Target, a hemagglutinin sequence from Enterobacter cloacae: MDKQLQRVKELHALYDKSNKINHLTIDGNRIDLGTEGRRYGTAKVFNSQKLTDKQIHNYAQELAGNKKLEPVGPGVFNAKLGDGSSITLRSVSKSKEETGARWTIDVRGNPDLKNLAMKFNKVEIKFK

Starting design, a 93-residue minibinder: DEEEIRRMMLYLEFEVYDQMDDMAEEFYEIFEDDEEAEEELEEMFEEFYGEFEEFYRELRRNPGEDIREFFQRMFLMLAQIRRKLFIFLMMRR

Backbone model:
Amino acid sequence: MDKQLQRVKELHALYDKSNKINHLTIDGNRIDLGTEGRRYGTAKVFNSQKLTDKQIHNYAQELAGNKKLEPVGPGVFNAKLGDGSSITLRSVSKSKEETGARWTIDVRGNPDLKNLAMKFNKVEIKFK
Amino acid sequence: DEEEIRRMMLYLEFEVYDQMDDMAEEFYEIFEDDEEAEEELEEMFEEFYGEFEEFYRELRRNPGEDIREFFQRMFLMLAQIRRKLFIFLMMRR
Repeated sequence: MDKQLQRVKELHALYDKSNKINHLTIDGNRIDLGTEGRRYGTAKVFNSQKLTDKQIHNYAQELAGNKKLEPVGPGVFNAKLGDGSSITLRSVSKSKEETGARWTIDVRGNPDLKNLAMKFNKVEIKFK
Repeated sequence: DEEEIRRMMLYLEFEVYDQMDDMAEEFYEIFEDDEEAEEELEEMFEEFYGEFEEFYRELRRNPGEDIREFFQRMFLMLAQIRRKLFIFLMMRR
């Protein structure tokens, strides 16, 4: 089973409004969706304090598949995938004061997640 | 060196998309409940994102191009987007 595809399917189910899913399970740890987030935004903010930075980084790497996340700037890691989509893992965020997020993962341009978060070609997972 | 430039380009692409995401969210918020405005904004941002996607795809195919010209083109694209959004705001207030 392709771990990357499984992670993407889990995100699809999370962002599909017909599903009433309010959590993710990462490395065996259930993290619940919080109440923070952007109004029209792609962002879902999780109460993920029990996850380590390493577990969050590994989750982002699973989404990136065989393309290694590499540091591209202060607090920003990126992987450009073969289909032109990208995974960004970042510790910097304009909304950090509002959400308290330690890490943010942007999944941009993924065809399986297209248009699930309003009219953006991105989904955004924030980890408190 | 080539690896440093490549990483810088990925970072810049992230920054540009992040700025466009912020602008889009701001404009959707300003025109909340204005269905016609939201439809026009959707078309505008689809075009803006598409232009940058093509721009970066071309850049990746030609990694040895002059960085100064790349930045000039990128900033011109951003300036044109900001101008179009400003006109949209003024016309619809």

The site spans several target strands and their neighboring loops. Val72 and Val76 offer a nonpolar patch, Met118 and Phe120 sit on a loop, and positive side chains abound, including Arg39, Lys80, Lys94, Arg108 and Lys122. The binder lays its first helix across this surface, with its second alongside.

All structures and outcomes here are computed, not measured, with each change judged from a prediction of the complex.

## Trial 1: Leu10

Q: What does p.Leu10Ile do in the binder's first helix?

A: Predicted binding is about the same. Leucine rests against the target's Val72, and isoleucine keeps that contact while also reaching Asn78. Either nonpolar shape seems to fit, and the starting sequence remains the working design.

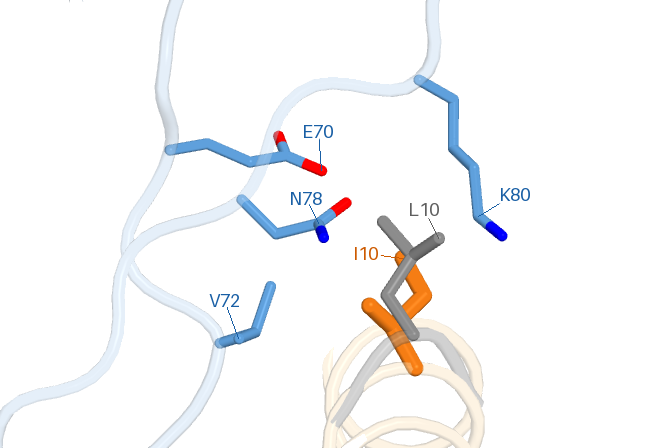
The binder's p.Leu10Ile near target Val72 and Asn78, with the old side chain gray, the new one orange and target residues blue. Here and below, any dashes link polar atoms that lie close in one sampled model; a bond that most other predictions lack is treated as absent in the text.

## Trial 2: Glu29

Q: How does p.Glu29Tyr fare, late in the first helix?

A: Computed binding hardly moves. Glutamate and tyrosine both lie against the target's Tyr40, so an aromatic ring apparently adds little here. Glu29 stays.

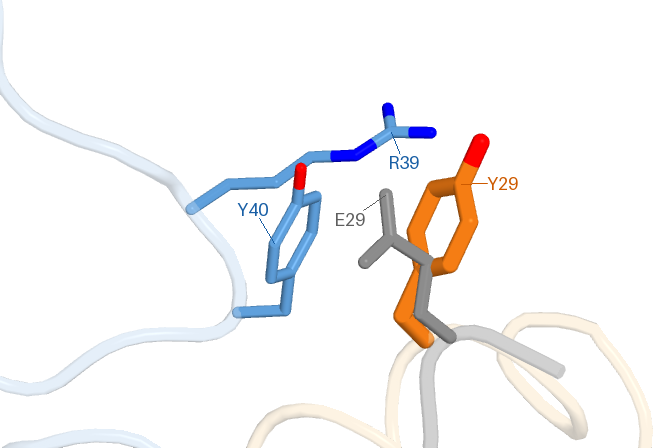
The binder's p.Glu29Tyr with target Arg39 and Tyr40.

## Trial 3: Asp22

Q: What follows from p.Asp22His in the first helix?

A: Expected affinity is essentially unchanged, and Asp22 stays. Histidine still touches the target's Lys94 but gives up aspartate's salt bridge to it. That charge pair seems dispensable, perhaps because water competes for both partners.

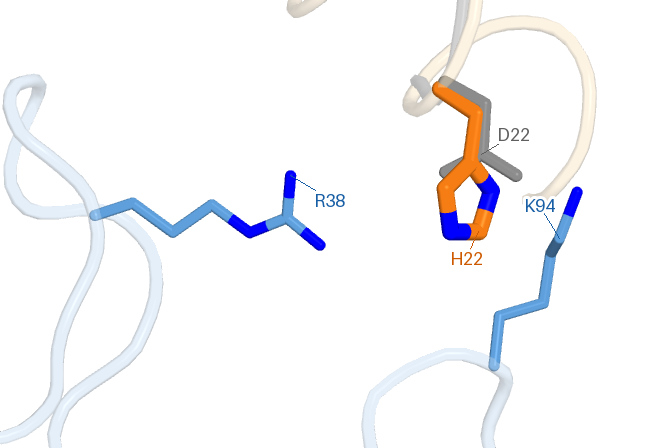
The binder's p.Asp22His with target Arg38 and Lys94.

## Trial 4: Tyr17 and Glu38

Q: What happens with p.Tyr17Glu in the first helix and p.Glu38Trp in the second?

A: The pair is predicted to destabilize the complex and is dropped. Tyr17 lies against the target's Arg108, and glutamate adds a salt bridge there. Glu38 only grazes target Tyr40 and Lys119, whereas tryptophan meets Met118. A ring may suit arginine's flat face better than a charge does, but either substitution could be responsible.

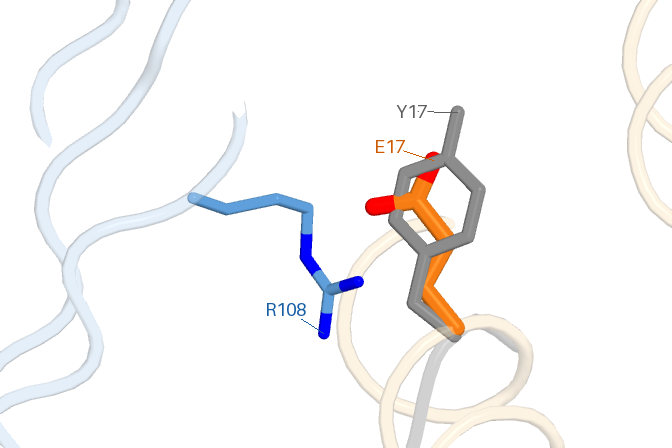
The binder's p.Tyr17Glu with target Arg108.

## Trial 5: Tyr11

Q: What is the effect of p.Tyr11Val in the first helix?

A: Predicted binding is far weaker, so Tyr11 stays. Tyrosine covers the target's Val72, Gly73, Pro74 and Val76, while the variant cannot be placed reliably on the target. Valine may be too short to cover this patch, and its branching near the backbone also suits helices poorly.

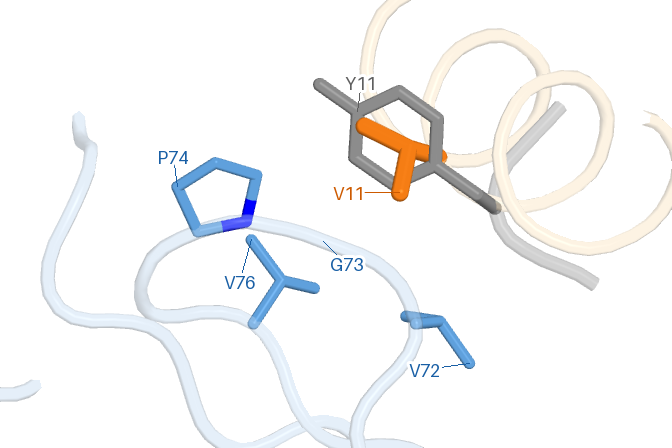
The binder's p.Tyr11Val with target Val72, Gly73, Pro74 and Val76.

## Trial 6: Asp18

Q: How about p.Asp18Ile, midway along the first helix?

A: Computed binding holds level. Aspartate only brushes the target's Arg90 and Lys94, and isoleucine is similarly loose against Arg90 and Asp106. Neither engages this polar surface much, and the substitution is left behind.

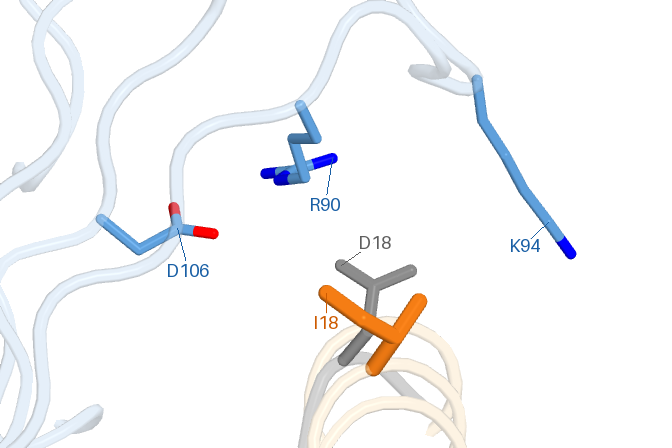
The binder's p.Asp18Ile with target Arg90, Lys94 and Asp106.

## Trial 7: Glu42

Q: What does p.Glu42Met do in the second helix?

A: It leaves predicted binding much as it was. Glutamate forms a salt bridge with the target's Lys119, while methionine nestles against both Lys119 and Met118. Nonpolar contact may offset the lost charge pair. The working design keeps Glu42.

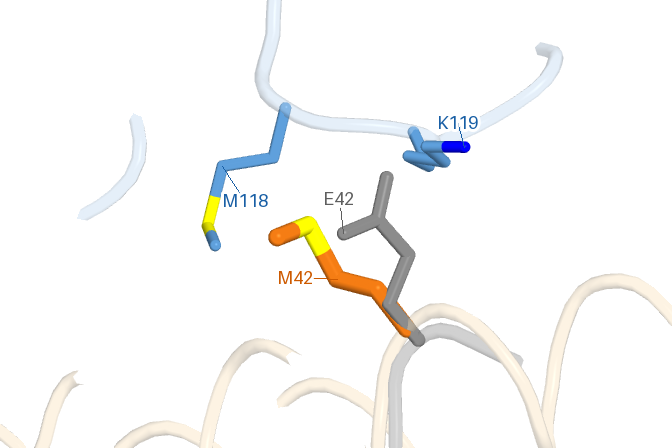
The binder's p.Glu42Met with target Met118 and Lys119.

## Trial 8: Ile5 and Arg7

Q: What comes of p.Ile5Ala with p.Arg7Lys, early in the first helix?

A: Computed binding goes up, and both enter the working design. Neither residue at position 5 has a lasting target contact. Arg7 touches the target's Glu70 and Val72, and lysine keeps only Val72 in this model. The contacts don't explain the gain, and neither substitution can be credited alone.

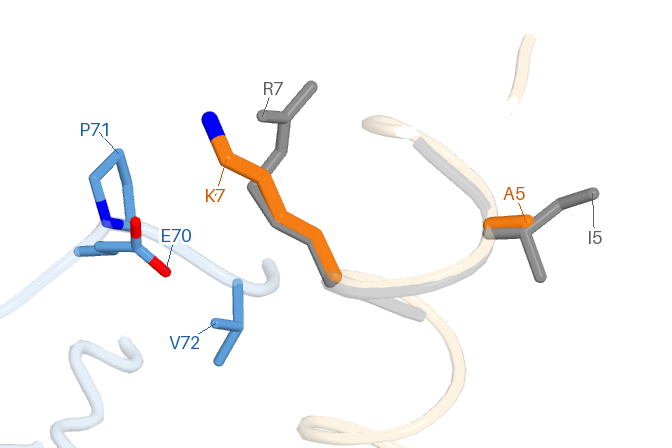
The binder's p.Arg7Lys and p.Ile5Ala with target Glu70, Pro71 and Val72.

## Trial 9: Tyr11

Q: How does p.Tyr11Leu compare?

A: Predicted binding stays about level, and tyrosine is retained. Leucine loses the target's Gly73 and Pro74 but still reaches Val72 and Val76. Set beside the valine trial, this suggests that the position needs a nonpolar side chain with enough reach, aromatic or not.

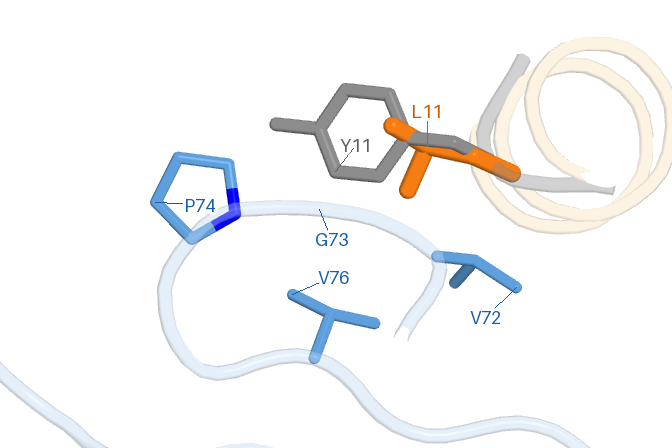
The binder's p.Tyr11Leu with target Val72, Gly73, Pro74 and Val76.

## Trial 10: Glu13 and Asp22

Q: What results from p.Glu13Phe and p.Asp22Glu, both in the first helix?

A: They are expected to reduce affinity sharply and are discarded. Glu13 and Asp22 form salt bridges with the target's Lys80 and Lys94, respectively, but the variant yields no trustworthy binding arrangement. Since position 22 tolerated histidine, suspicion falls on replacing the acid at 13 with a bulky ring, though that change is not tested alone.

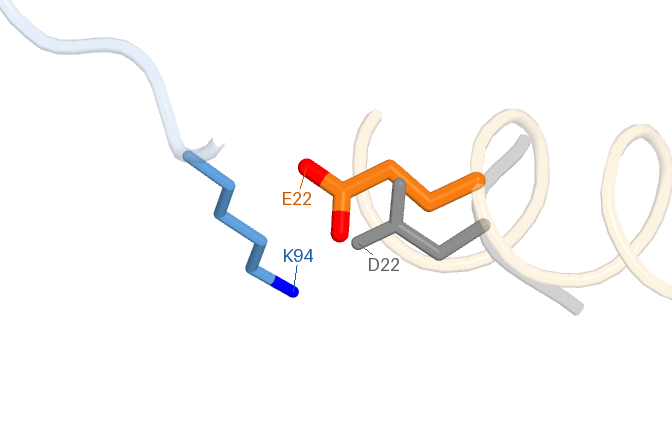
The binder's p.Asp22Glu with target Lys94, the variant overlaid on the earlier design's pose.

## Trial 11: Asp18

Q: What does p.Asp18Gln bring?

A: Predicted binding is stronger, and Gln18 joins the working design. Where aspartate made only glancing contact, glutamine hydrogen-bonds to the target's Lys122. Its longer polar side chain plausibly supplies what aspartate and isoleucine could not. Target Arg39 also switches its salt bridging from binder Glu32 to Asp21 and Asp22, which may contribute.

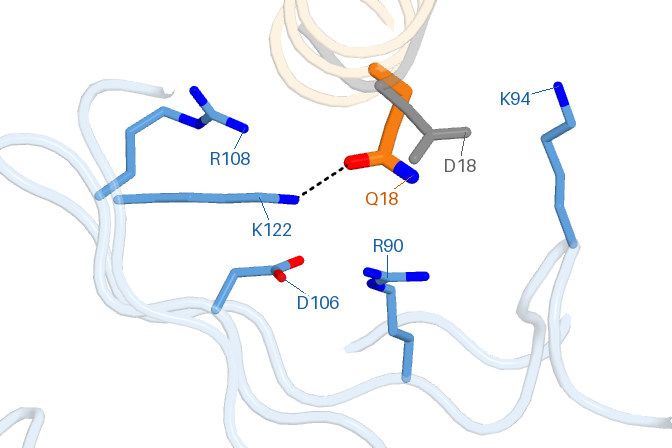
The binder's p.Asp18Gln with target Arg90, Lys94, Asp106, Arg108 and Lys122.

## Trial 12: Glu46

Q: What happens with p.Glu46Gln in the second helix?

A: It is predicted to stabilize the complex and is carried forward. Glutamate has no persistent partner on the target, but glutamine hydrogen-bonds to the backbone of Met118 and Phe120. An amide can donate hydrogen bonds as well as accept them, which likely suits this loop. Binder Tyr49 also settles against target Phe120.

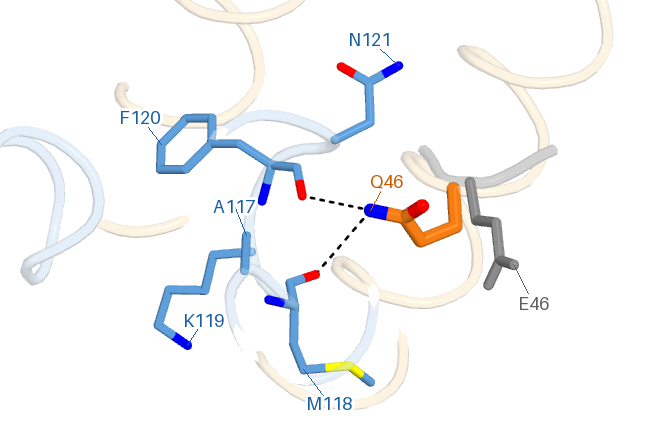
The binder's p.Glu46Gln with the target loop from Ala117 to Asn121.

## Trial 13: Gln46

Q: And p.Gln46Asp at the same position?

A: Computed binding goes down, so Gln46 stays. Aspartate is shorter and, when charged, cannot donate a hydrogen bond. The links to the target's Met118 and Phe120 backbone vanish, as does binder Tyr49's contact with Phe120. Both acids trail glutamine, supporting a role for the amide.

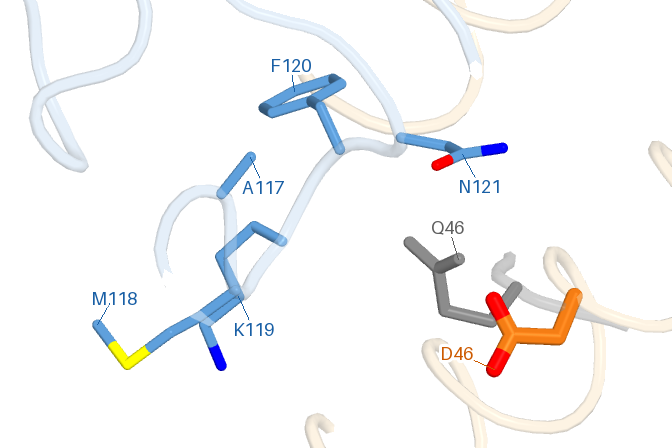
The binder's p.Gln46Asp with the target loop from Ala117 to Asn121.

## Trial 14: Lys7 and Gln18

Q: How do p.Lys7Phe and p.Gln18Leu fare together?

A: Computed binding falls steeply, and neither is kept. In the working design Lys7 now touches the target's Glu70 and Val72, and phenylalanine adds Pro71. Leu18 loses the hydrogen bond to target Lys122 and only skims Arg90, while binder Asp21 and Asp22 lose their bridges to Arg39. This undoes the contacts gained with Gln18, though Phe7 may share the blame.

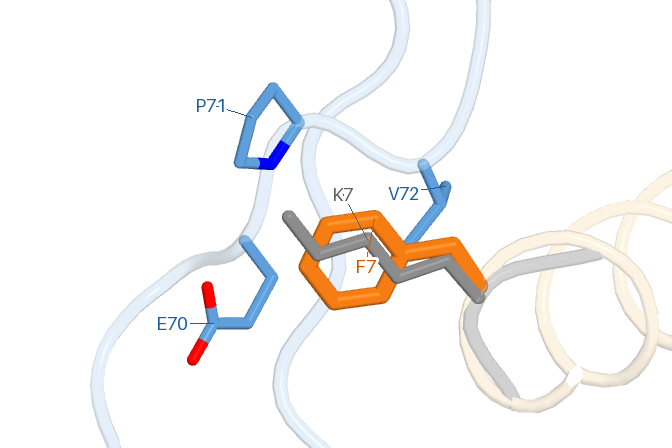
The binder's p.Lys7Phe with target Glu70, Pro71 and Val72.

## Trial 15: Asp22

Q: What is the effect of p.Asp22Arg?

A: Predicted binding is weaker, and Asp22 remains. Aspartate by now pairs with the target's Arg39 and Lys94. Arginine instead puts positive charge beside Lys94, and binder Asp21 and Glu25 lose their bridges to Arg39. Mostly neutral histidine was tolerated in an earlier design, so repulsion is a likely cause.

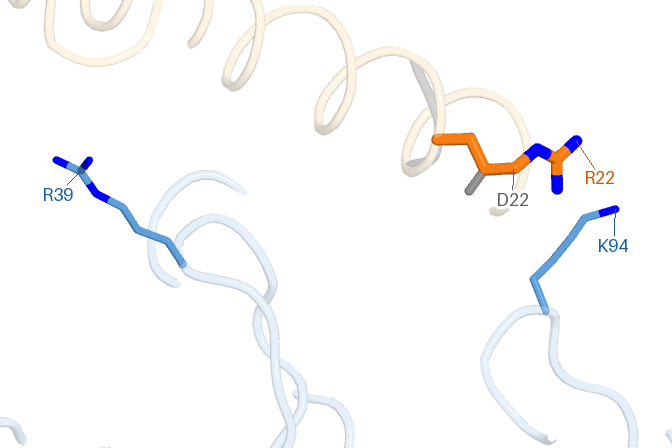
The binder's p.Asp22Arg with target Arg39 and Lys94.

## Trial 16: Glu29

Q: What does p.Glu29Gln do?

A: Expected affinity barely shifts, and Glu29 is retained. Both residues hydrogen-bond to the target's Tyr40 through their own backbone, which may explain why the side chain matters so little.

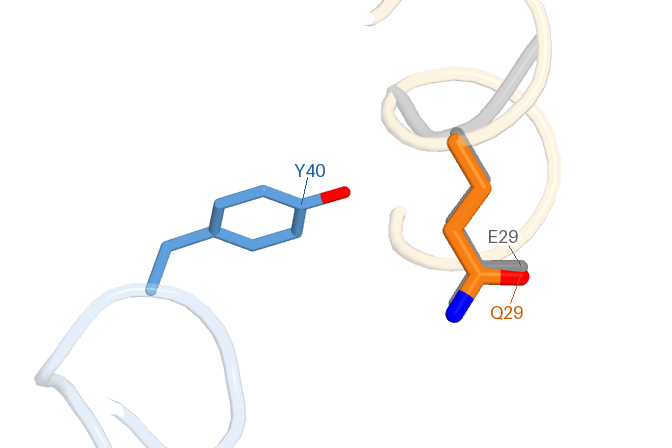
The binder's p.Glu29Gln with target Tyr40.

## Trial 17: Leu10 and Asp21

Q: What follows from p.Leu10Gln with p.Asp21Glu in the first helix?

A: The pair is predicted to destabilize the complex greatly and is set aside. Gln10 keeps the target's Val72 and hydrogen-bonds to Asn78, but loses leucine's contact with Lys80. Glu21 keeps aspartate's salt bridges to target Arg108 and Lys122 but loses Arg39. Either a polar group on the nonpolar patch or the longer acid could be costly.

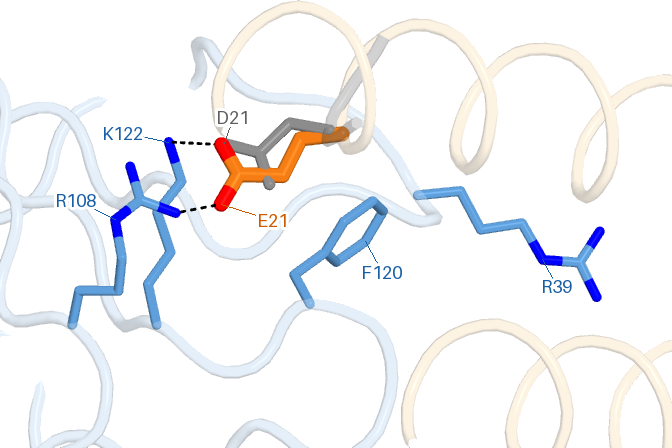
The binder's p.Asp21Glu with target Arg39, Arg108, Phe120 and Lys122.

## Trial 18: Ala24

Q: How does p.Ala24Leu fare in the first helix?

A: It is expected to reduce affinity, so Ala24 stays. Both residues touch the target's Phe120, but with leucine, binder Tyr49 loses its contact with that ring. The larger side chain probably crowds a space that alanine already fits.

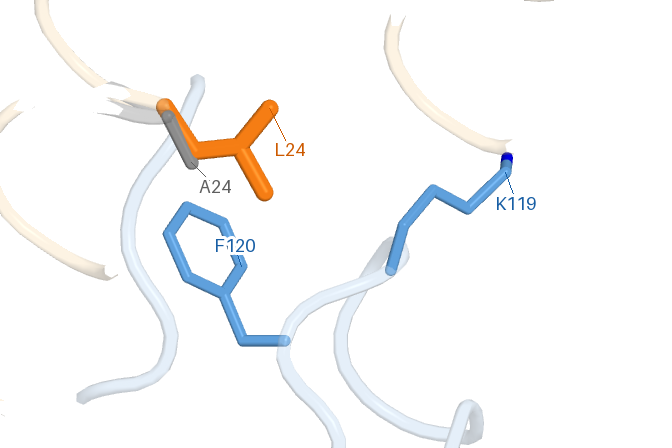
The binder's p.Ala24Leu with target Lys119 and Phe120.

## Trial 19: Asp21 and Glu53

Q: What happens when p.Asp21Glu accompanies p.Glu53Asn in the second helix?

A: Predicted binding is much weaker, and the working design stands. Glu21 again keeps the target's Arg108 and Lys122 while losing Arg39, and the shorter Asn53 drops glutamate's hydrogen bond to target Asn121. Both pairs containing Glu21 fall far, which casts doubt on the longer acid without isolating its effect.

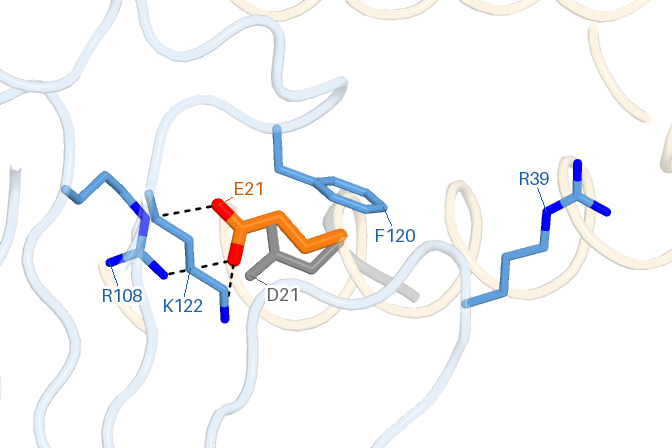
The binder's p.Asp21Glu with target Arg39, Arg108, Phe120 and Lys122.

## The final design

The best design overall carries p.Ile5Ala, p.Arg7Lys, p.Asp18Gln and p.Glu46Gln: DEEEARKMMLYLEFEVYQQMDDMAEEFYEIFEDDEEAEEELEEMFQEFYGEFEEFYRELRRNPGEDIREFFQRMFLMLAQIRRKLFIFLMMRR

Its predicted binding is far stronger than the starting design's, and its interface is modelled with confidence.

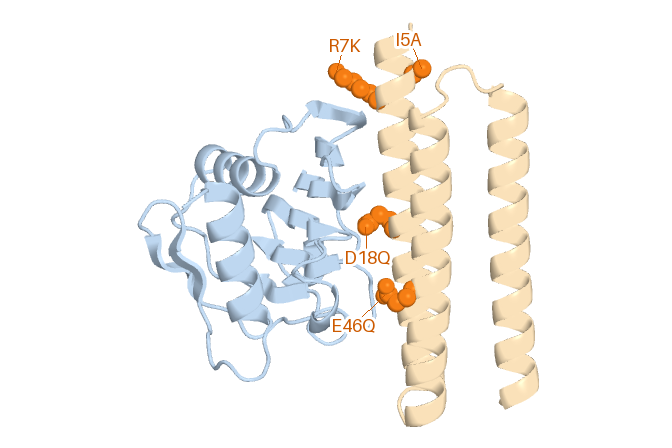
The whole final complex, with the target pale blue, the binder pale orange and side chains that differ from the start as orange spheres.

## What this target wants

Over the target's Val72 and Val76, the predictions favor nonpolar coverage: leucine or isoleucine at binder position 10, and tyrosine or leucine, rather than valine, at 11. Binder Phe14 also covers this area but is untested. Nearby, Ala5 and Lys7 are favored as a pair.

The clearest computed gains come from glutamines, with binder Gln18 reaching target Lys122 and Gln46 bonding to the backbone of Met118 and Phe120. Against Phe120, a small residue at binder position 24 appears to leave room for Tyr49.

Facing the target's positive residues, the predictions favor keeping binder Glu13, Tyr17 and Asp21, along with Glu53 beside target Asn121, although this evidence comes only from paired substitutions. Positions 29 and 42 look more forgiving. They argue against arginine at 22, leucine at 24 and an acid at 46.